User: An antibody has to cover a protein surface where greasy side chains lie among charged ones, and burying a charge without a partner is costly. How does that play out on a bacterial tRNA/rRNA methyltransferase?

Target sequence: MSYFVYIILCDNNRYYVGHTNNLESRFSRHLQKTGAKFTAQNKPIKILWQQEFNSEIEAIKREKQIKGWTKAKKEKLINKIWD

Starting antibody Fv: VH: EVQLVESGGGLVQPGGSLRLSCATSGFTFSFYDMSWVRQPPGKALEWLGFIRAVLLGGTTEYSASVKGRFSISRDNSQSILYLQMNTLRAEDSATYYCARESLRGNYLAYWGQGTSVTVSS VL: DIVMTQSPSSLAVSAGEKVTMSCKSSQSLFSKIFNKNLLAWYQQKPGQSPKLLIYWASRRASGVPDRFTGSGSGTDFTLTINGVQAEDLAVYYCKQELNGFTFGGGTKLELK

Computed backbone of the complex, before any changes:
Amino acid sequence: MSYFVYIILCDNNRYYVGHTNNLESRFSRHLQKTGAKFTAQNKPIKILWQQEFNSEIEAIKREKQIKGWTKAKKEKLINKIWD
Amino acid sequence: EVQLVESGGGLVQPGGSLRLSCATSGFTFSFYDMSWVRQPPGKALEWLGFIRAVLLGGTTEYSASVKGRFSISRDNSQSILYLQMNTLRAEDSATYYCARESLRGNYLAYWGQGTSVTVSS
Amino acid sequence: DIVMTQSPSSLAVSAGEKVTMSCKSSQSLFSKIFNKNLLAWYQQKPGQSPKLLIYWASRRASGVPDRFTGSGSGTDFTLTINGVQAEDLAVYYCKQELNGFTFGGGTKLELK
């Protein structure tokens, strides 16, 4: 079972960090205002980064780590993949 | 390794329809916006449109030149991108490429080899 | 639509020479979201698919030789090839990637 951690850019120029094992279901929850409050208020416009995991525990750890970072540090992660 | 392979090109009469496919591998397809680009023989590249990643709603945008006649769709379970072309005209004759958009910015780092479409009576 | 204008339409140079080509947009390509100018350069050799050379106006894509340099901002952009080689024979396209993506008309590079 694959789990994904991702960083998305929202229309308020802020980053949202999340995880999921089902991308289509996760998007539906964002649209229906049943997902994370941040994305329900600010629409996602671009996925900037993602990482795949075989373990939910590992994905949650990574998600929490990244959520604690400044915008600048998140940008370093995003830029490293593109470099 | 990222691979994009277009297919479905050929000869078609004006007013006809054709569906192109782009088989993808080597990446998690549903995370990426995907573009179609064409090039008439001896002419410049022309961006046709894209379809957004699943988390962004899977919505489409088109260039004015094809809006209303072409539609882009994706099969995320099979990792295939499609271009449905309707009401074809002679000026739609071109090589058609699929390309994967970058996660940051919208640049096209990966391209298929192209498939040829000829619209002729 | 953002109009992209490339010049010259073609040019011929000797191997080892410096080549400069221009790309101008009808409006600024600076994205506040990405904090970058969303202008890319693509190389297309005869009979091949386009290949990304430069993104964000000045960042070389992986595997692109140092002789290729992108510069400029806002509405005015330049691709420079410092020491043209035979394998650089191609058409070079700029593409704006801010809104409604648009290619320029291309600059064809030939060797004398």
């Amino acid at each position: 079972m694959s789990y994904f951690v991702y960083i998305i850019l929202c229309d308020n120029n802020r980053y949202y960090v999340g995880h999921t094992n089902n991308l289509e279901s996760r998007f539906s929850r964002h649209l229906q205002k049943t997902g994370a409050k941040f994305t329900a208020q600010n629409k996602p416009i671009k996925i900037l980064w993602q990482q795949e995991f075989n373990s939910e525990i590992e994905a949650i750890k990574r998600e929490k780590q990244i959520k604690g970072w400044t915008k600048a540090k998140k940008e370093k992660l995003i830029n490293k993949i593109w470099d | 390794e990222v691979q994009l392979v277009e297919s479905g090109g050929g000869l078609v009469q004006p007013g006809g329809s054709l569906r192109l496919s782009c088989a993808t591998s080597g990446f998690t397809f549903s995370f990426y916006d995907m573009s179609w680009v064409r090039q008439p023989p001896g002419k410049a590249l022309e961006w046709l449109g894209f379809i957004r990643a699943v988390l962004l709603g899977g919505t489409t945008e088109y260039s004015a030149s094809v809006k209303g006649r072409f539609s882009i769709s994706r099969d995320n379970s099979q990792s295939i991108l499609y271009l449905q072309m309707n009401t074809l005209r002679a000026e739609d004759s071109a090589t058609y490429y699929c390309a994967r958009e970058s996660l940051r910015g919208n640049y096209l780092a990966y391209w298929g080899q192209g498939t040829s479409v000829t619209v002729s009576s | 639509d953002i109009v992209m204008t490339q010049s010259p339409s073609s040019l011929a140079v000797s191997a080892g020479e410096k080549v400069t080509m221009s790309c101008k947009s009808s409006q600024s390509l600076f994205s506040k979201i990405f904090n970058k100018n969303l202008l890319a350069w693509y190389q297309q050799k005869p009979g091949q698919s386009p290949k990304l050379l430069i993104y964000w106006a000045s960042r070389r894509a992986s595997g692109v030789p140092d002789r290729f340099t992108g510069s400029g901002s806002g509405t005015d952009f330049t691709l420079t090839i410092n020491g043209v080689q035979a394998e650089d024979l191609a058409v070079y396209y700029c593409k704006q990637e801010l809104n409604g993506f648009t290619f320029g008309g291309g600059t064809k590079l030939e060797l004398k």

Expert: It depends on which side chains meet. Every binding effect and structure here comes from computational prediction, not measurement. Residues are numbered sequentially along each chain, not by an antibody scheme.

User: What do heavy-chain Val54Lys and Leu55Pro do in CDR-H2?

Expert: The modelled interface deteriorates. Originally, Val54 meets target Leu23 and Glu24, while Leu55 nestles among target Tyr6, Leu23, Arg26, Phe27 and Ile47. The variant cannot be placed reliably; a charge and a backbone-restricting proline may suit this largely hydrophobic patch poorly.

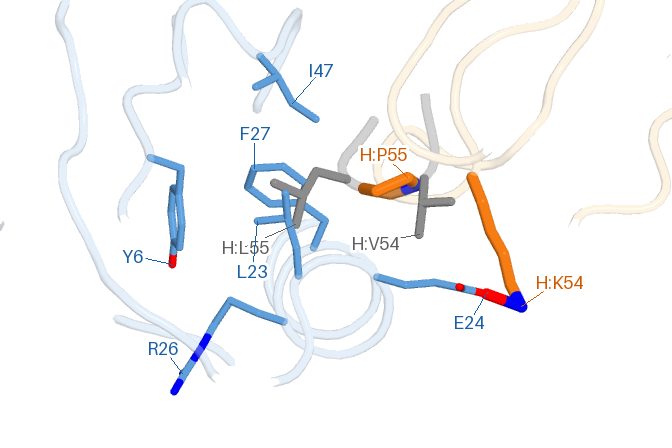
Heavy-chain Val54Lys and Leu55Pro, old side chains gray and new ones orange, with target Tyr6, Leu23 and Phe27 in blue. Here and below, any dashes link polar atoms that lie close in one sampled model; the text counts only contacts that most of the models share.

User: And light-chain Ile33Val, in CDR-L1?

Expert: Predicted binding holds level. The shorter side chain keeps target Leu9 and adds Ile45, but the starting design stays.

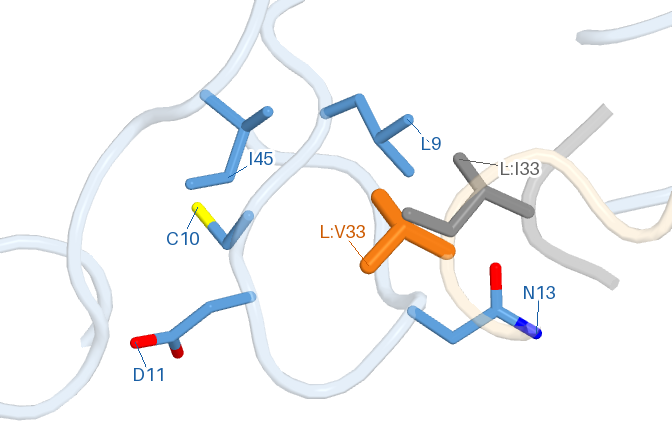
Light-chain Ile33Val with target Leu9 and Ile45.

User: What about heavy-chain Leu55Phe with Ser102Phe?

Expert: The calculation disfavors them. Ser102, in CDR-H3, had a backbone hydrogen bond with target Lys46, and Leu55 occupied the hydrophobic patch. No dependable pose emerges, so crowding by the rings is only a guess.

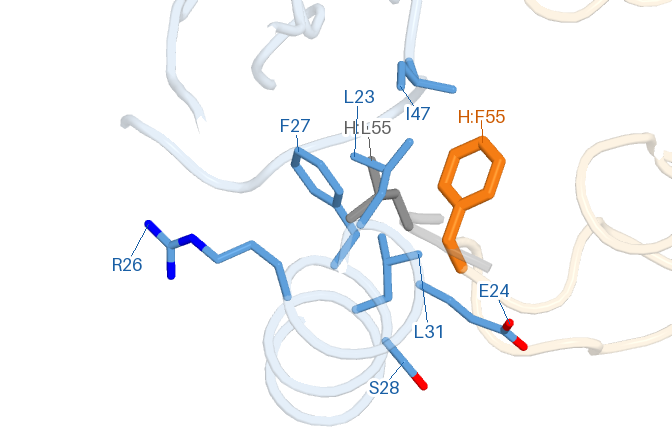
Heavy-chain Leu55Phe with target Leu23, Phe27 and Ile47.

User: Heavy-chain Ala53Gly and Arg104Tyr?

Expert: A predicted loss. Ala53 grazed target Ile47, and Arg104 lay against target Ile78, Asn79 and Trp82. The new arrangement is uncertain; glycine may loosen CDR-H2, or tyrosine may fit less readily than flexible arginine.

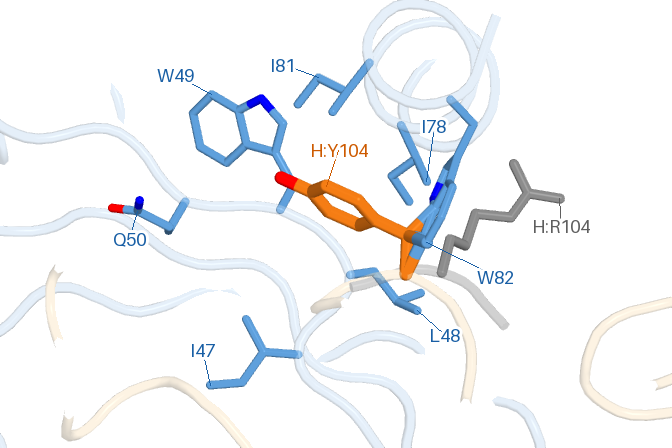
Heavy-chain Arg104Tyr with target Ile78 and Trp82.

User: How do heavy-chain Gly105Phe and Tyr107Ile fare?

Expert: The modelled interface is about as good, and neither is kept. In CDR-H3, position 105 still only brushes target Lys46, while 107 finds no lasting partner either way.

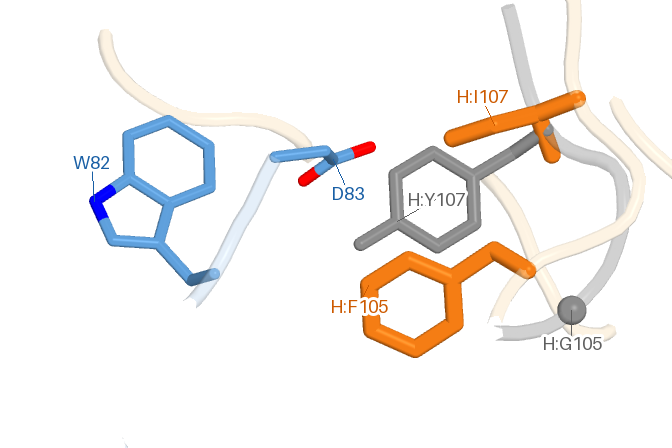
Heavy-chain Gly105Phe and Tyr107Ile with target Trp82 and Asp83.

User: Heavy-chain Tyr107Met with light-chain Ile33Val?

Expert: No appreciable change is predicted, so both are dropped. Met107 stays disengaged and Val33 again adds target Ile45. Among other shifts, target Lys46 gains a salt bridge with heavy-chain Glu101 but loses its hydrogen bond with heavy-chain Asn106, perhaps an even trade.

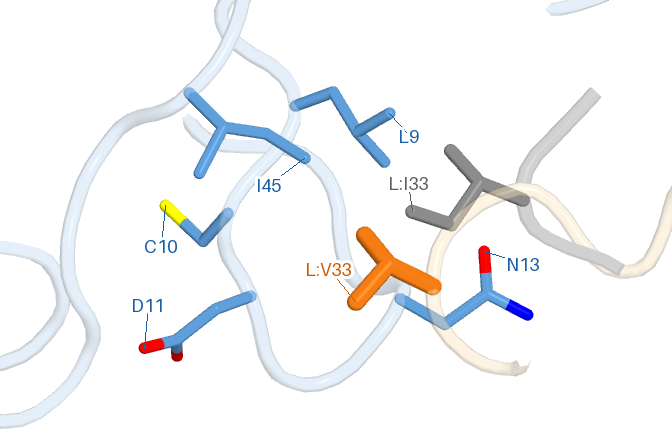
Light-chain Ile33Val with target Leu9 and Ile45.

User: What of heavy-chain Ser102Val and Arg104Leu?

Expert: They are predicted to impair binding. The original residues engaged target Lys46 and the helix around Asn79. Nonpolar replacements may suit those partly polar surroundings less well, though there is no trustworthy pose to check.

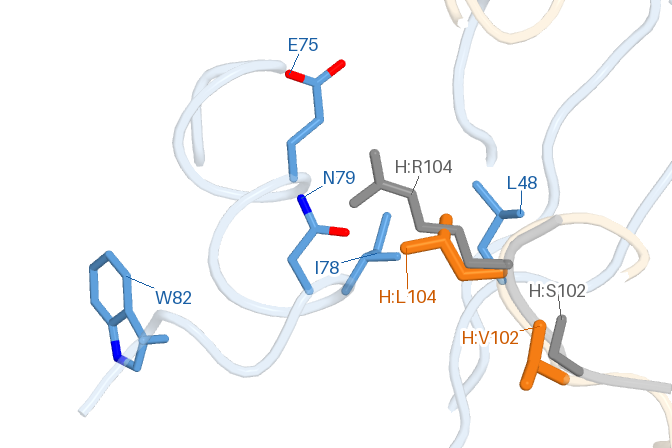
Heavy-chain Ser102Val and Arg104Leu with target Ile78, Asn79 and Trp82.

User: Heavy-chain Leu55Val with light-chain Trp56Tyr?

Expert: This pair is disfavored by the calculation, and its placement is unresolved. Trp56, in CDR-L2, only skimmed target Asn79, whereas Leu55 reached into the hydrophobic patch. Valine may be too short, but its effect is not isolated.

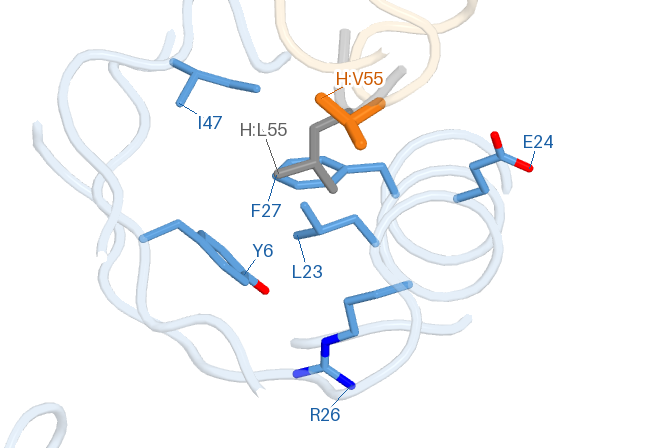
Heavy-chain Leu55Val with target Tyr6, Leu23 and Ile47.

User: Heavy-chain Leu103Thr with light-chain Ser62Arg?

Expert: The modelled interface improves, making this the best design so far. Leu103 covered target Ile47, Leu48 and Trp49; the smaller threonine retains only Leu48. In CDR-L2, where serine had no stable partner, the long Arg62 rests against target Trp82 and forms a backbone-to-backbone hydrogen bond with Asp83. Heavy-chain Glu101 also gains a salt bridge with target Lys46. The wider reach may help, but neither mutation can take sole credit.

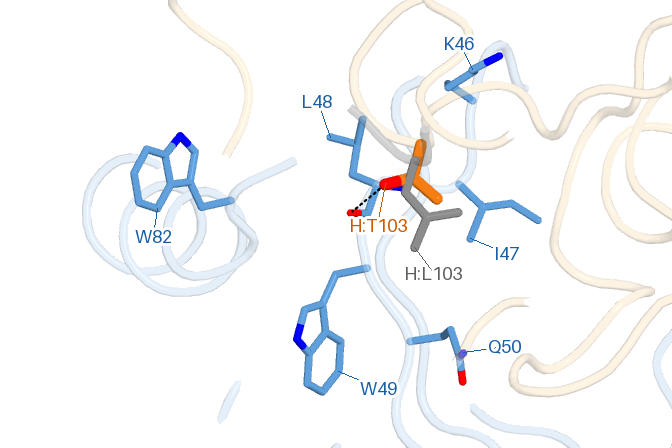
Heavy-chain Leu103Thr with target Ile47, Leu48 and Trp49.

User: On that background, heavy-chain Asn106Tyr and light-chain Ile33Val?

Expert: A predicted gain, and both are carried forward. Tyr106 lies against target Lys46 where asparagine offered a hydrogen bond. Val33 settles against target Leu9 and Asp11, replacing faint contacts with Leu9 and Asn13. Valine alone was neutral earlier, which points toward the tyrosine, although the background has changed.

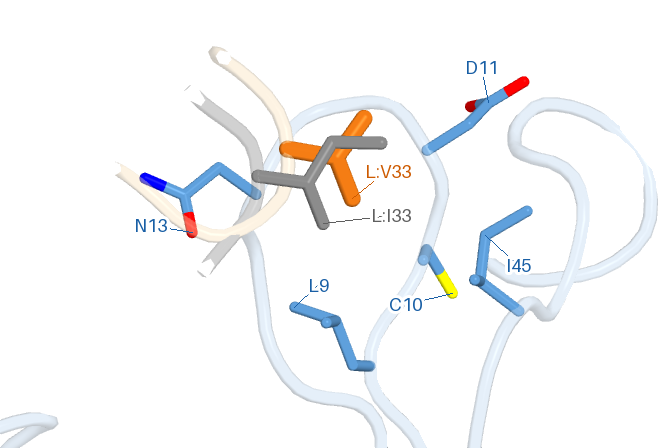
Light-chain Ile33Val with target Leu9, Asp11 and Asn13.

User: What about heavy-chain Asp33Pro and Gly57Asn?

Expert: The modelled interface deteriorates sharply, leaving no credible pose. Asp33, in CDR-H1, formed a salt bridge with target Lys46, and Gly57, in CDR-H2, grazed target Phe27. Adding proline or removing glycine restricts the backbone and may distort these loops.

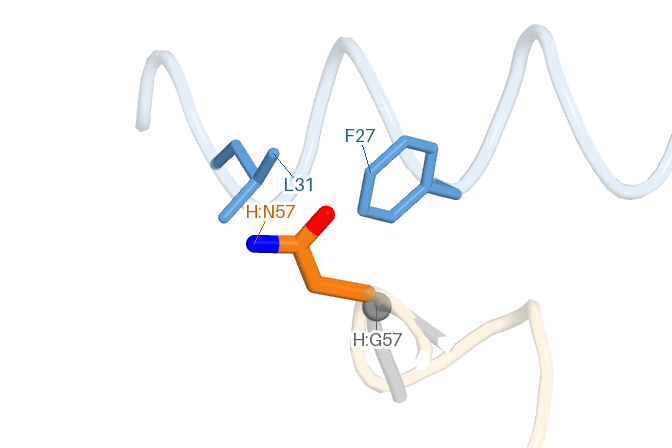
Heavy-chain Gly57Asn with target Phe27 and Leu31.

User: Heavy-chain Leu56Met with light-chain Tyr55His?

Expert: Binding is predicted to suffer. Methionine keeps leucine's contacts from target Pro44 through Ile47 and adds Ile8, while the framework histidine loses tyrosine's faint touch on target Asp83. These contacts do not readily explain the loss.

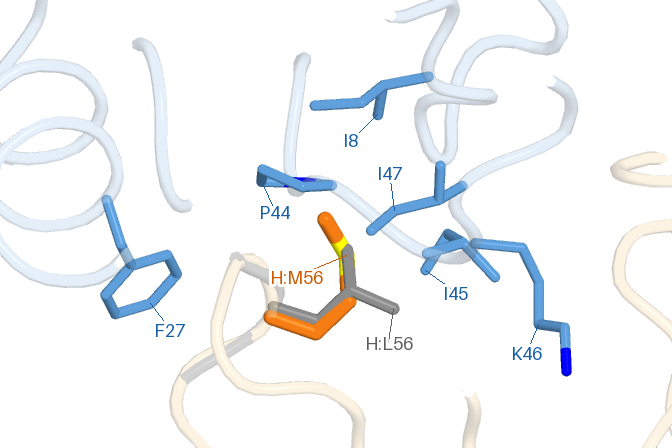
Heavy-chain Leu56Met with target Ile8, Pro44 and Ile47.

User: Heavy-chain Ala109Pro with light-chain Tyr55Val?

Expert: The calculation is essentially indifferent, and neither is adopted. Pro109, in CDR-H3, meets target Asp83 more fully than alanine did, while Val55 gives up tyrosine's marginal contact there.

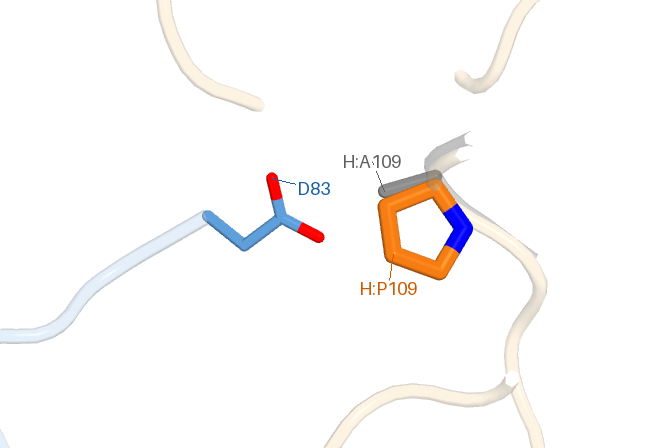
Heavy-chain Ala109Pro with target Asp83.

User: And heavy-chain Phe31Asn with Tyr107Phe?

Expert: Together they bring a predicted loss. Phe31, in CDR-H1, spanned target Phe4, Leu23, Ile47 and Gln50; asparagine keeps only Gln50, with a hydrogen bond. Tyr107 hydrogen-bonds to target Asp83 in the best design so far, which phenylalanine's side chain cannot do. Either the lost hydrophobic cover or the missing hydroxyl could matter.

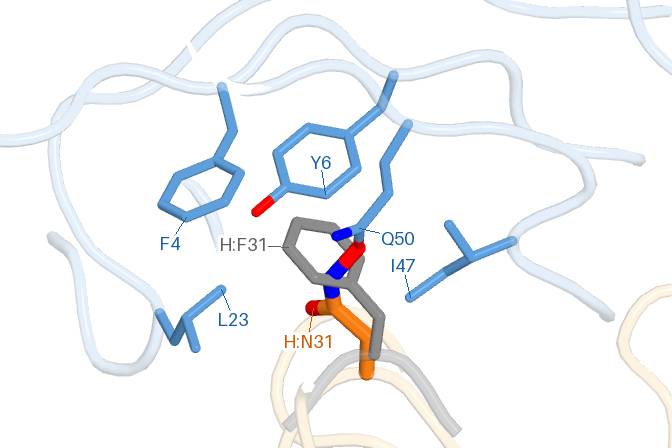
Heavy-chain Phe31Asn with target Phe4, Leu23 and Gln50.

User: Heavy-chain Gly57Thr with light-chain Arg62Ser?

Expert: The calculation strongly disfavors this variant. Serine preserves the backbone hydrogen bond with target Asp83 but loses Trp82, and Thr57 brushes target Leu31 instead of Phe27. Both variants replacing Gly57 fare very badly, hinting that the loop needs glycine, though each carries another mutation.

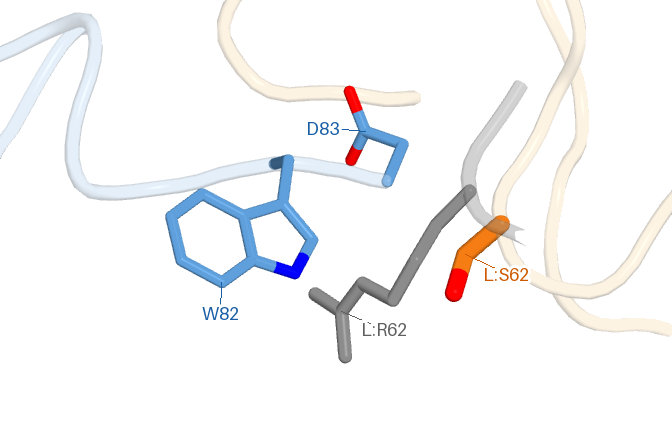
Light-chain Arg62Ser with target Trp82 and Asp83.

User: What does heavy-chain Asp33Phe do alone?

Expert: It is predicted to improve binding and becomes the best design so far. The salt bridge to target Lys46 gives way to a ring lying against that residue. Lysine has a long hydrocarbon stem, and covering it plausibly pays while heavy-chain Glu101 still balances the charge.

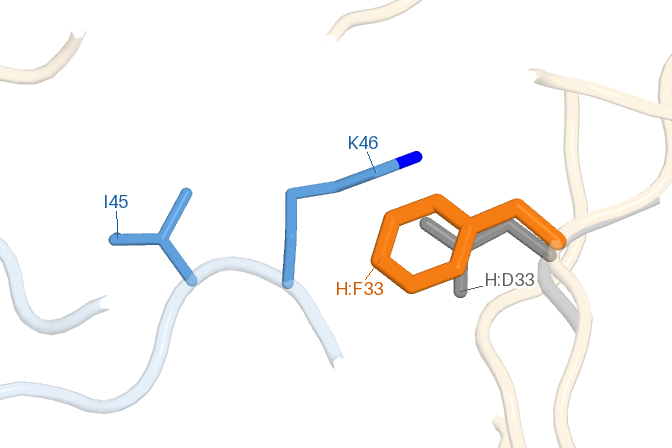
Heavy-chain Asp33Phe with target Ile45 and Lys46.

User: Heavy-chain Phe31Met and Glu101Tyr?

Expert: The modelled interface deteriorates. Methionine retains target Leu23, Ile47 and Gln50 but misses Phe4. Tyr101 trades the salt bridge for a glancing contact, possibly leaving target Lys46 covered without a countercharge. Either could be responsible.

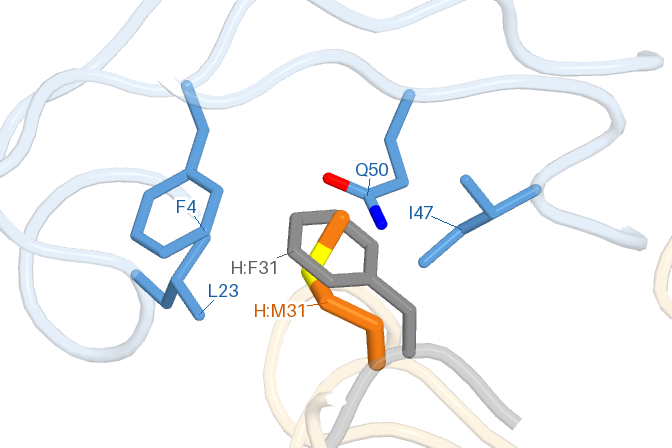
Heavy-chain Phe31Met with target Phe4, Leu23 and Ile47.

User: And heavy-chain Tyr106Thr?

Expert: A large predicted loss follows. Threonine makes no lasting contact where tyrosine lay against target Lys46, and heavy-chain Phe33 loses that lysine too. This single mutation suggests that the ring both covers the lysine and supports neighboring contacts.

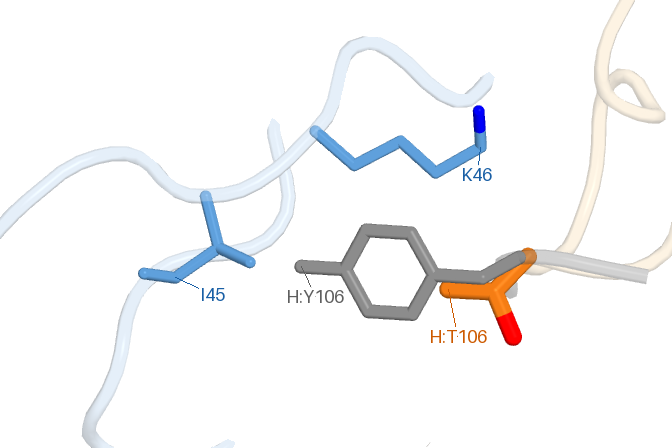
Heavy-chain Tyr106Thr with target Ile45 and Lys46.

User: Which design comes out best overall?

Expert: The one combining heavy-chain Asp33Phe, Leu103Thr and Asn106Tyr with light-chain Ile33Val and Ser62Arg. The calculation favors it greatly over the start, with moderate confidence in its interface.

Its sequence is: VH: EVQLVESGGGLVQPGGSLRLSCATSGFTFSFYFMSWVRQPPGKALEWLGFIRAVLLGGTTEYSASVKGRFSISRDNSQSILYLQMNTLRAEDSATYYCARESTRGYYLAYWGQGTSVTVSS VL: DIVMTQSPSSLAVSAGEKVTMSCKSSQSLFSKVFNKNLLAWYQQKPGQSPKLLIYWASRRARGVPDRFTGSGSGTDFTLTINGVQAEDLAVYYCKQELNGFTFGGGTKLELK

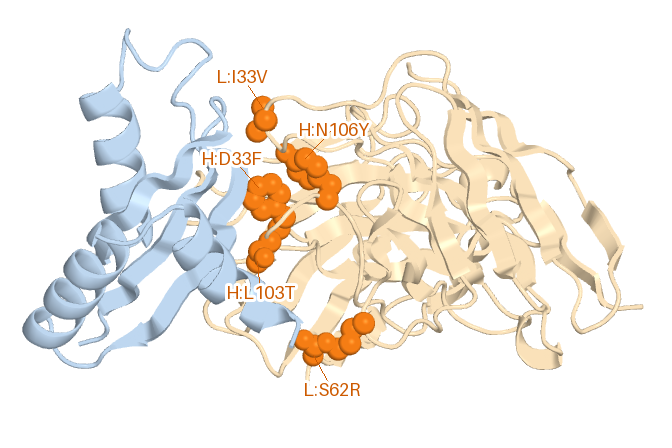
The final complex, target pale blue and binder pale orange, with side chains that differ from the start as orange spheres.

User: So what does this target want from a binder?

Expert: The predictions favor surrounding target Lys46 with aromatic rings at heavy-chain 33 and 106, the choices best supported by single mutations, alongside a countercharge from heavy-chain Glu101.

Less directly, they favor heavy-chain Phe31, Leu55 and Leu56 over the hydrophobic surface around target Leu23 and Ile47, and nonpolar light-chain Val33 and Phe34 beside target Leu9 and Ile45. Long arginines at heavy-chain 104 and light-chain 62 reach the target helix bearing Ile78 and Trp82.

They disfavor shrinking heavy-chain Tyr106 to threonine. Paired mutations also caution against resizing heavy-chain Leu55, replacing heavy-chain Gly57 or Glu101, and putting proline at heavy-chain 33 or 55.